The target is a DNA cytosine methyltransferase from Alphaproteobacteria.

Target sequence: MTIPLRVLIGCETSGVVRRAFAALGHDVWSCDIEPAVDRSNRHIVGDVRDVMQDSWDLMAVMHPPCTRLTNSGVRWLHTPPPGKTHDQMWRELDEGAALFDAVWTVPHIPRVAVENPVMHRHARERITGQPKPTQSVQPWHFGTDASGPDNQRKRTCFWLRGLPALTRTGTLDGTTARADVHRASPGPDRARIRSRFFPGMAAAMAEQWGGHATADACA

Starting binder sequence: QSLDDLTDEQKKDILYILAGSLQGEGTIITDDFTITAKEIERDGKIDLTITIKDKNGNVIETVSKTMTEDEYNDFLSDFGFYTLEELIEFLANQ

This is the structural model for those sequences.
Amino acid sequence: MTIPLRVLIGCETSGVVRRAFAALGHDVWSCDIEPAVDRSNRHIVGDVRDVMQDSWDLMAVMHPPCTRLTNSGVRWLHTPPPGKTHDQMWRELDEGAALFDAVWTVPHIPRVAVENPVMHRHARERITGQPKPTQSVQPWHFGTDASGPDNQRKRTCFWLRGLPALTRTGTLDGTTARADVHRASPGPDRARIRSRFFPGMAAAMAEQWGGHATADACA
Amino acid sequence: QSLDDLTDEQKKDILYILAGSLQGEGTIITDDFTITAKEIERDGKIDLTITIKDKNGNVIETVSKTMTEDEYNDFLSDFGFYTLEELIEFLANQ
């Protein structure tokens, strides 16, 4: 049992992580430039770099919105989609890296998590300290239902400051985990469609980073 | 078909697609290639297998490497291979 934390979930419209922290009694808000899908009163439409300036005990930023940071986007840096130039792709990389760097290096929040898919070298080089992820995990590490949404393969990286690495909570062994099959086409950035986050992992984040809060503080 | 039959442009394209497919395991299909990265966890280690097929389904290359979790995390986070041959040589070297 802990005292309620004031928690910010950045770059999230789905509410999956926000609701997981709220279920454990925390004062949690989500933030994105887009409105919340669930129309929550605990969602701030705005830039996470502005919202994070308030006082927060914990911030988790979920897949900052730039596909140029991830390995899945690296080919577009060298073979731009129709209508884009090499310079445009590298500027988008710089913008995405600047966002990641800003949230990663925020000085006043003692507990910070940034989630991203595997990050390519060009992106890491643009981030202060060139940090490696603290851990990488799979959704199925946190799943108990083979037919459920967590029985999926999607390597997910966390950069952590002031937070422990997640320990697995699930019972699945990964042998039946589903894997994506994608047809790459000129132009579309398939990684751009990233509203999905996995409920088992979200619950683990809330429990292991936030803990169960009570209305009557225990001390 | 073999790796030596590919043009430099094809090898570069495959390298960038492989970087993408390592993100979360899976299969990426292009007009010319089908590329799969698959992880299997066993006894605290990760068996990574990469398979490259041409558009007809013929295997161009298959390579596997077993890594500890720390080695795999380093491999993923510092993916800095400049040529497809460098990547394949790394994965083939046990």

All structures here are computed models, and every binding outcome is a prediction drawn from them, not a measurement.

Would mutating the binder's Glu41 to Arg change how it binds the target? Yes, predicted binding is far weaker. On the second strand, Glu41 lies against the target's Trp140, hydrogen-bonds to His141 and forms salt bridges with Arg155 and Arg168. The variant finds no reliable placement, probably because those arginines repel the new positive charge.

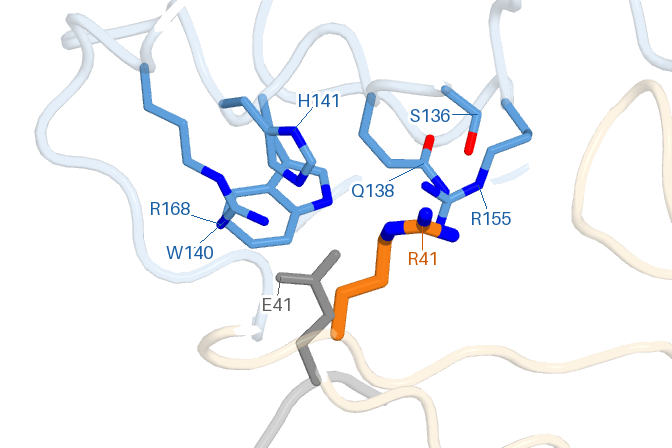
Glu41 to Arg, overlaid on the earlier pose, with the old side chain gray, the new one orange and target residues, including Arg155 and Arg168, blue. The close-ups each come from a single predicted structure, whose polar contacts are dashed; only those that persist from model to model count as bonds in the text.

How would binding shift if the binder took on both Gln23 to Asp and Ile29 to Lys? It is predicted to stay about the same. On the first helix, Asp23 keeps a hydrogen bond to the target's Ser72 and trades Pro117 and Arg155 for Val118 and His182. On the first strand, Lys29 loses isoleucine's backbone pairing with the target's His182 and Ala184. The pose shifts, and gains may offset losses. The starting design remains the incumbent.

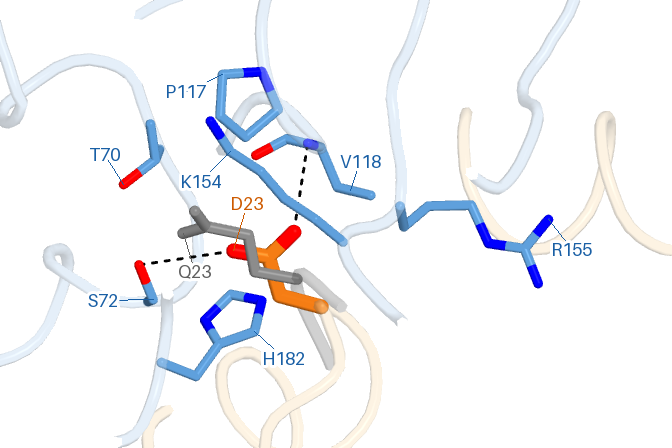
Gln23 to Asp, with the target's Ser72, Val118 and His182.

Should the binder's Glu41 to Thr be carried forward? No, it is predicted to undermine binding. Threonine only grazes the target's Arg168, giving up both salt bridges and the contacts with Trp140 and His141. It appears to lack the reach and charge this site favors.

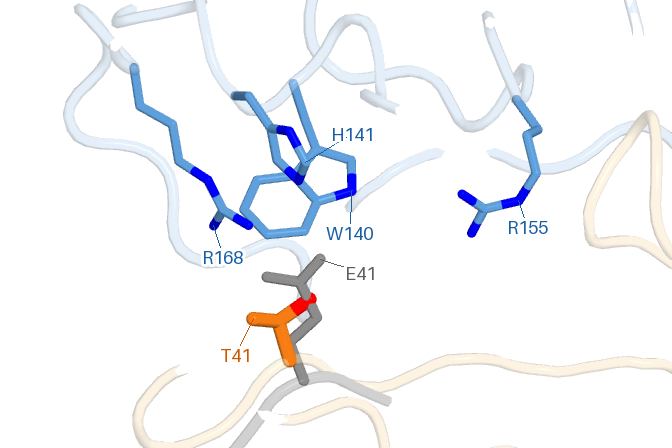
Glu41 to Thr, with the target's Trp140, His141, Arg155 and Arg168.

Is it true that Ile28 to Tyr in the binder would leave binding unaffected? Yes, essentially, in the model. This first-strand isoleucine just brushes the target's His182 and Ala184, whereas tyrosine rests against His182. The added contact seems to be worth little, and the incumbent stays.

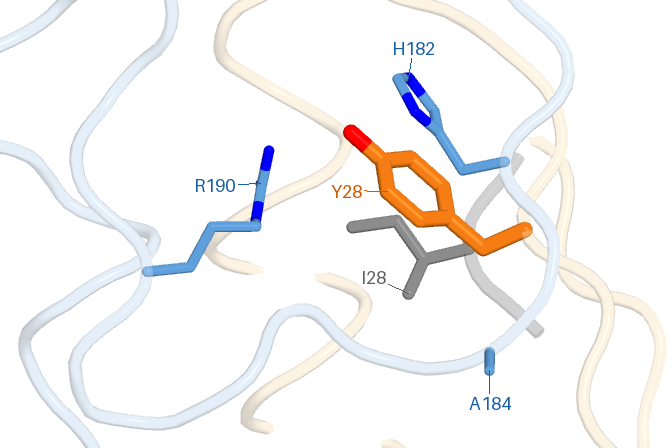
Ile28 to Tyr, with the target's His182, Ala184 and Arg190.

Does mutating the binder's Glu41 to Tyr sacrifice binding strength? Yes, predicted strength falls. Tyrosine lies against the target's Gln138, Trp140 and His141 and hydrogen-bonds to Arg155, but forms no salt bridge. Taken with arginine and threonine, this suggests that filling the site cannot substitute for negative charge.

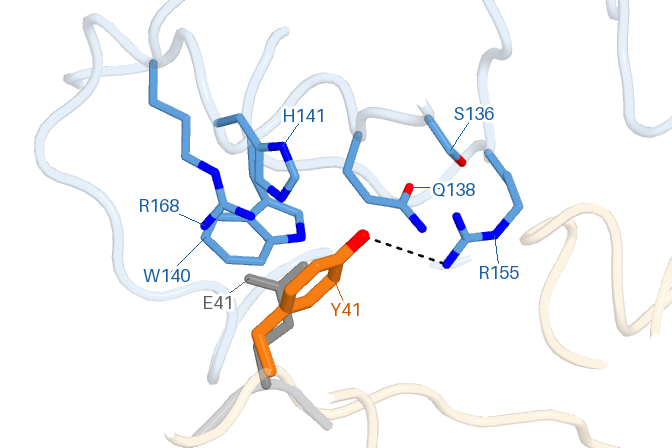
Glu41 to Tyr, with the target's Gln138, Trp140, His141 and Arg155.

Would a binder with Tyr16 to Phe and Gly20 to Asp be a stronger or a weaker candidate? Stronger, by prediction, and it becomes the incumbent. Both mutations lie on the first helix. Tyr16 meets the target's Val74, Arg75 and His78, while the less polar Phe16 settles against Arg75, Trp76 and Pro186. Gly20 hardly reaches the target, but Asp20 forms a salt bridge with its Arg190. Either change could help, and this trial cannot separate them.

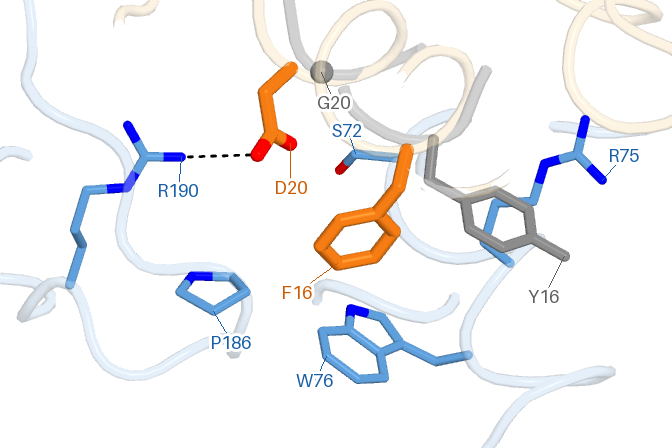
Tyr16 to Phe and Gly20 to Asp, the old binder overlaid on the new pose, with the target's Arg75, Trp76, Pro186 and Arg190.

Would Ala19 to Asn leave the binder holding the target any differently from the incumbent? Yes, more weakly, the model predicts. On the first helix, Ala19 nestles against the target's Asn71 and Ser72. Asparagine adds a hydrogen bond to the Asn71 backbone but leaves Ser72, and the binder's Phe79 loses its own contact with Asn71. The space may be too tight for a larger side chain.

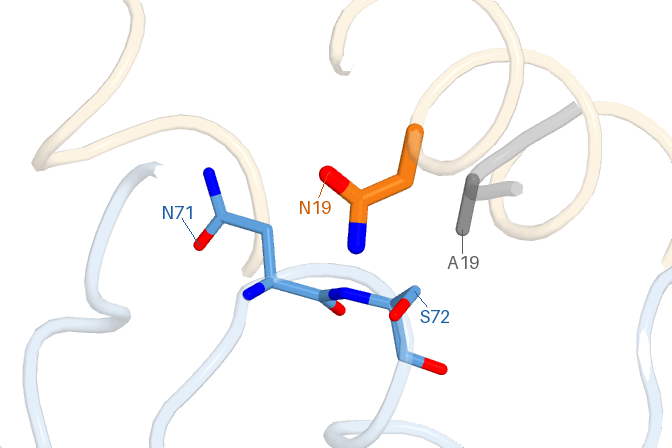
Ala19 to Asn, with the target's Asn71 and Ser72.

How would binding respond to Gln23 to Asn together with Ile28 to Tyr in the binder? It is expected to weaken. Gln23, here only loosely engaged, gives way to an asparagine that hydrogen-bonds to the backbone of the target's Val118. Tyr28 exchanges the target's Ala184 for His182 and Pro186. Meanwhile, the binder's Phe16, Ala19 and Thr27 each lose a contact. Tyr28 alone was neutral earlier, which casts suspicion on Asn23, though the background has since changed.

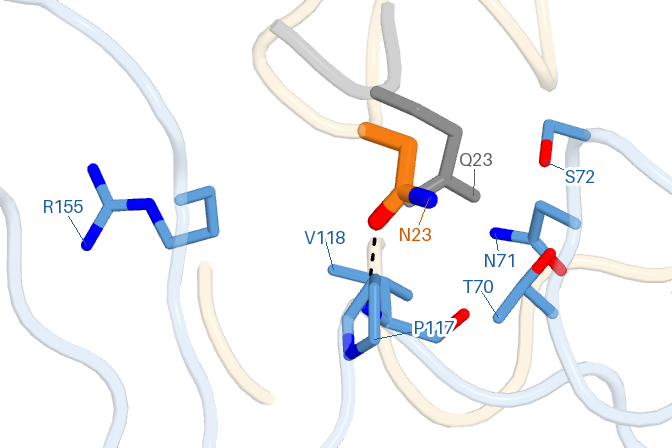
Gln23 to Asn, with the target's Ser72, Pro117 and Val118.

Is Glu41 to Arg worth adopting in the current incumbent? No, predicted binding drops sharply. The binder's Glu41 still engages the target's Trp140, His141 and Arg168, and with arginine the model again cannot settle on a complex. Charge repulsion remains the likely cause.

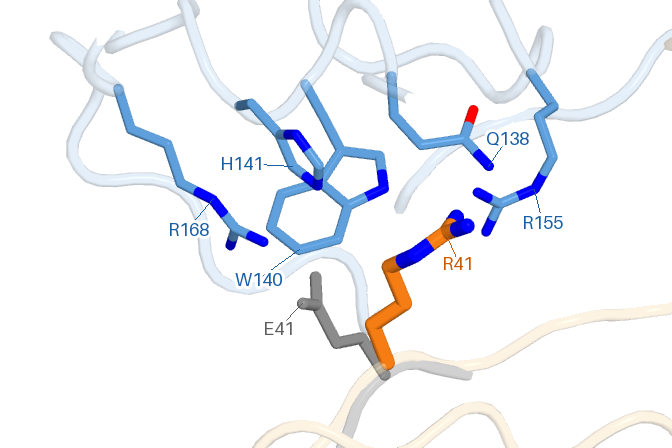
Glu41 to Arg, overlaid on the earlier pose, with the target's Trp140, His141 and Arg168.

Is it true that the binder's Glu69 to Lys would make no difference to binding? No, computed binding falls steeply. On the second helix, Glu69 forms a salt bridge with the target's Arg155, whereas lysine ends up near the like charge of Arg168. The pose shifts, and the binder's Thr27 loses its backbone bond to the target's Asp180. This basic patch seems to reject positive charge from the helix too.

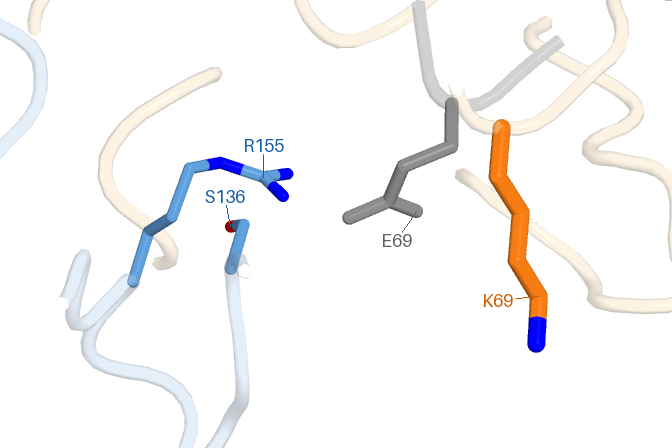
Glu69 to Lys, with the target's Ser136 and Arg155.

Does Glu39 to Thr cost the binder any strength? No, predicted strength improves, making this the incumbent. On the second strand, Glu39 hydrogen-bonds to the target's Gln138 and forms a salt bridge with Arg155, while threonine only skims them. However, the binder's loop residue Glu25 takes over both partners and adds a backbone hydrogen bond to the target's Arg153. The two glutamates may have been competing for one site.

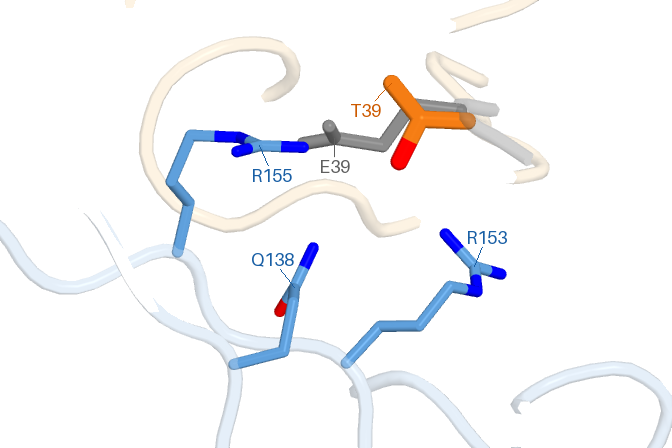
Glu39 to Thr, with the target's Gln138, Arg153 and Arg155.

Would Glu25 to Arg make the binder a stronger or a weaker candidate? Weaker, according to the model. Arginine abandons the target's Gln138, Arg153 and Arg155 and lies against Ile193 instead. The binder's Glu69 and Asn73 pick up Arg155, but apparently cannot make up for the loop's lost acid.

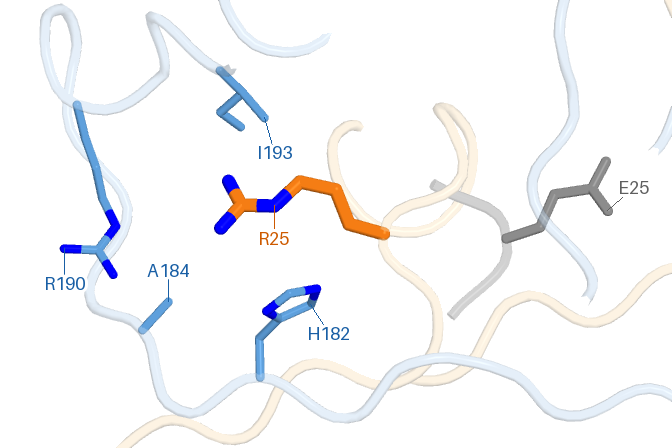
Glu25 to Arg, the old binder overlaid on the new pose, with the target's His182, Arg190 and Ile193.

Would Ile29 to Thr plus Ile46 to Val change the binder's hold on the target? Yes, it is predicted to loosen. Thr29 loses the backbone pairing with the target's His182 and Ala184, and the binder's Thr27 also lets go of His182. On the third strand, Val46 loses only isoleucine's faint touch on the target's Arg155. Frayed strand pairing is a plausible cause, but neither mutation is isolated, and Lys29 lost its pairing without a net penalty in the earlier double mutant.

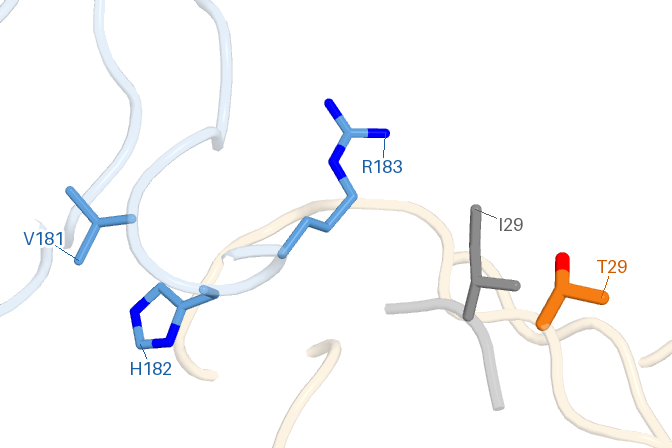
Ile29 to Thr, with the target's Val181, His182 and Arg183.

How would binding shift if the binder took on Ile28 to Ala? It is predicted to strengthen, and this variant becomes the incumbent. Isoleucine leans on the target's His182, while alanine scarcely reaches His182 or Ala184. The contacts do not explain the gain, though they agree with the tyrosine trials that side-chain contact here is of little value.

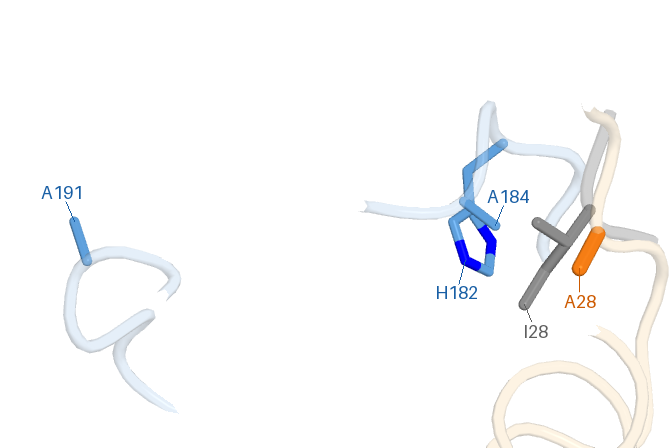
Ile28 to Ala, with the target's His182, Ala184 and Ala191.

Should the binder's Ile29 to Glu be kept? No, it is predicted to damage binding severely. Glutamate retains the backbone bonds to the target's His182 and Ala184, touches Val181 and adds a salt bridge with Arg183, although the binder's Phe16 loses the target's Trp76. These contacts leave so large a drop unexplained. Isoleucine may help support the binder's own strand.

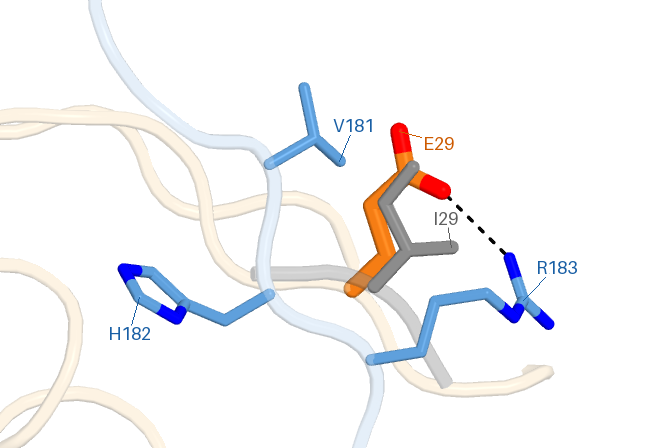
Ile29 to Glu, with the target's Val181, His182 and Arg183.

Is it true that Ala19 to Tyr in the binder would leave binding unaffected? No, predicted binding drops a long way. Alanine sits against the target's Ser72, whereas the ring lies on Asn71 and Val74. The binder's Leu15 loses the target's Arg75, and its Glu69 and Ser77 lose hydrogen bonds to the backbones of the target's Ser136 and Met119. As with asparagine, extra bulk seems to disturb how the helices sit.

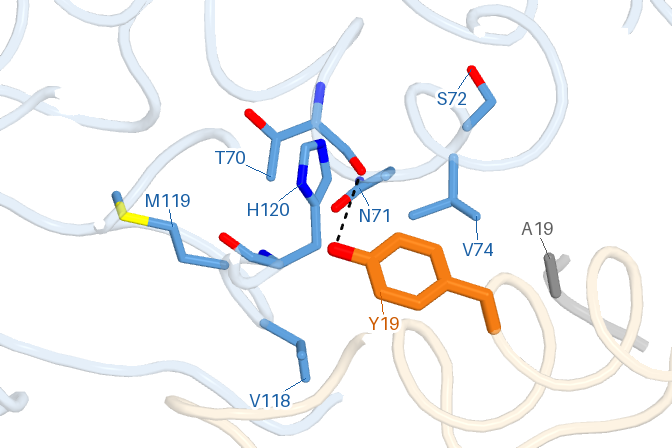
Ala19 to Tyr, with the target's Asn71, Ser72 and Val74.

The best design overall carries Tyr16 to Phe, Gly20 to Asp, Glu39 to Thr and Ile28 to Ala. It is predicted to bind far better than the starting design, with a confidently modeled interface.

Final binder sequence: QSLDDLTDEQKKDILFILADSLQGEGTAITDDFTITAKTIERDGKIDLTITIKDKNGNVIETVSKTMTEDEYNDFLSDFGFYTLEELIEFLANQ

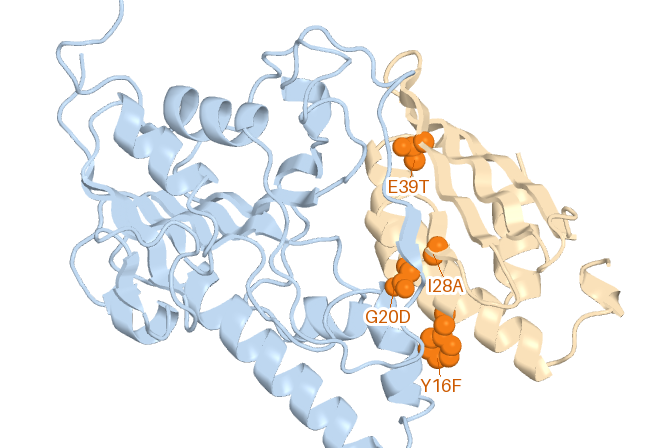
The final complex, with the target pale blue, the binder pale orange and the side chains that differ from the start as orange spheres.

For this target, the predictions favor well-placed acids facing its arginines. The binder's Glu41 pairs with the target's Arg168, and its Glu25 with Arg155. Its Glu69 lies near the same patch, finally hydrogen-bonding to the target's Ser136. Positive charge is disfavored at all three positions, as are the neutral replacements tried at 41. More acid is not always better: threonine outperforms glutamate at binder position 39.

On the first helix, the models favor Phe16 against the target's Arg75 and Trp76, together with Asp20 reaching its Arg190. Binder position 19 is best kept small against the target's Ser72, avoiding asparagine and tyrosine. On the first strand, they favor Thr27 and Ile29 pairing their backbones with the target's Asp180, His182 and Ala184, with a small alanine at binder position 28. Glutamate at 29 is best avoided, since even a new salt bridge can come with much weaker predicted binding.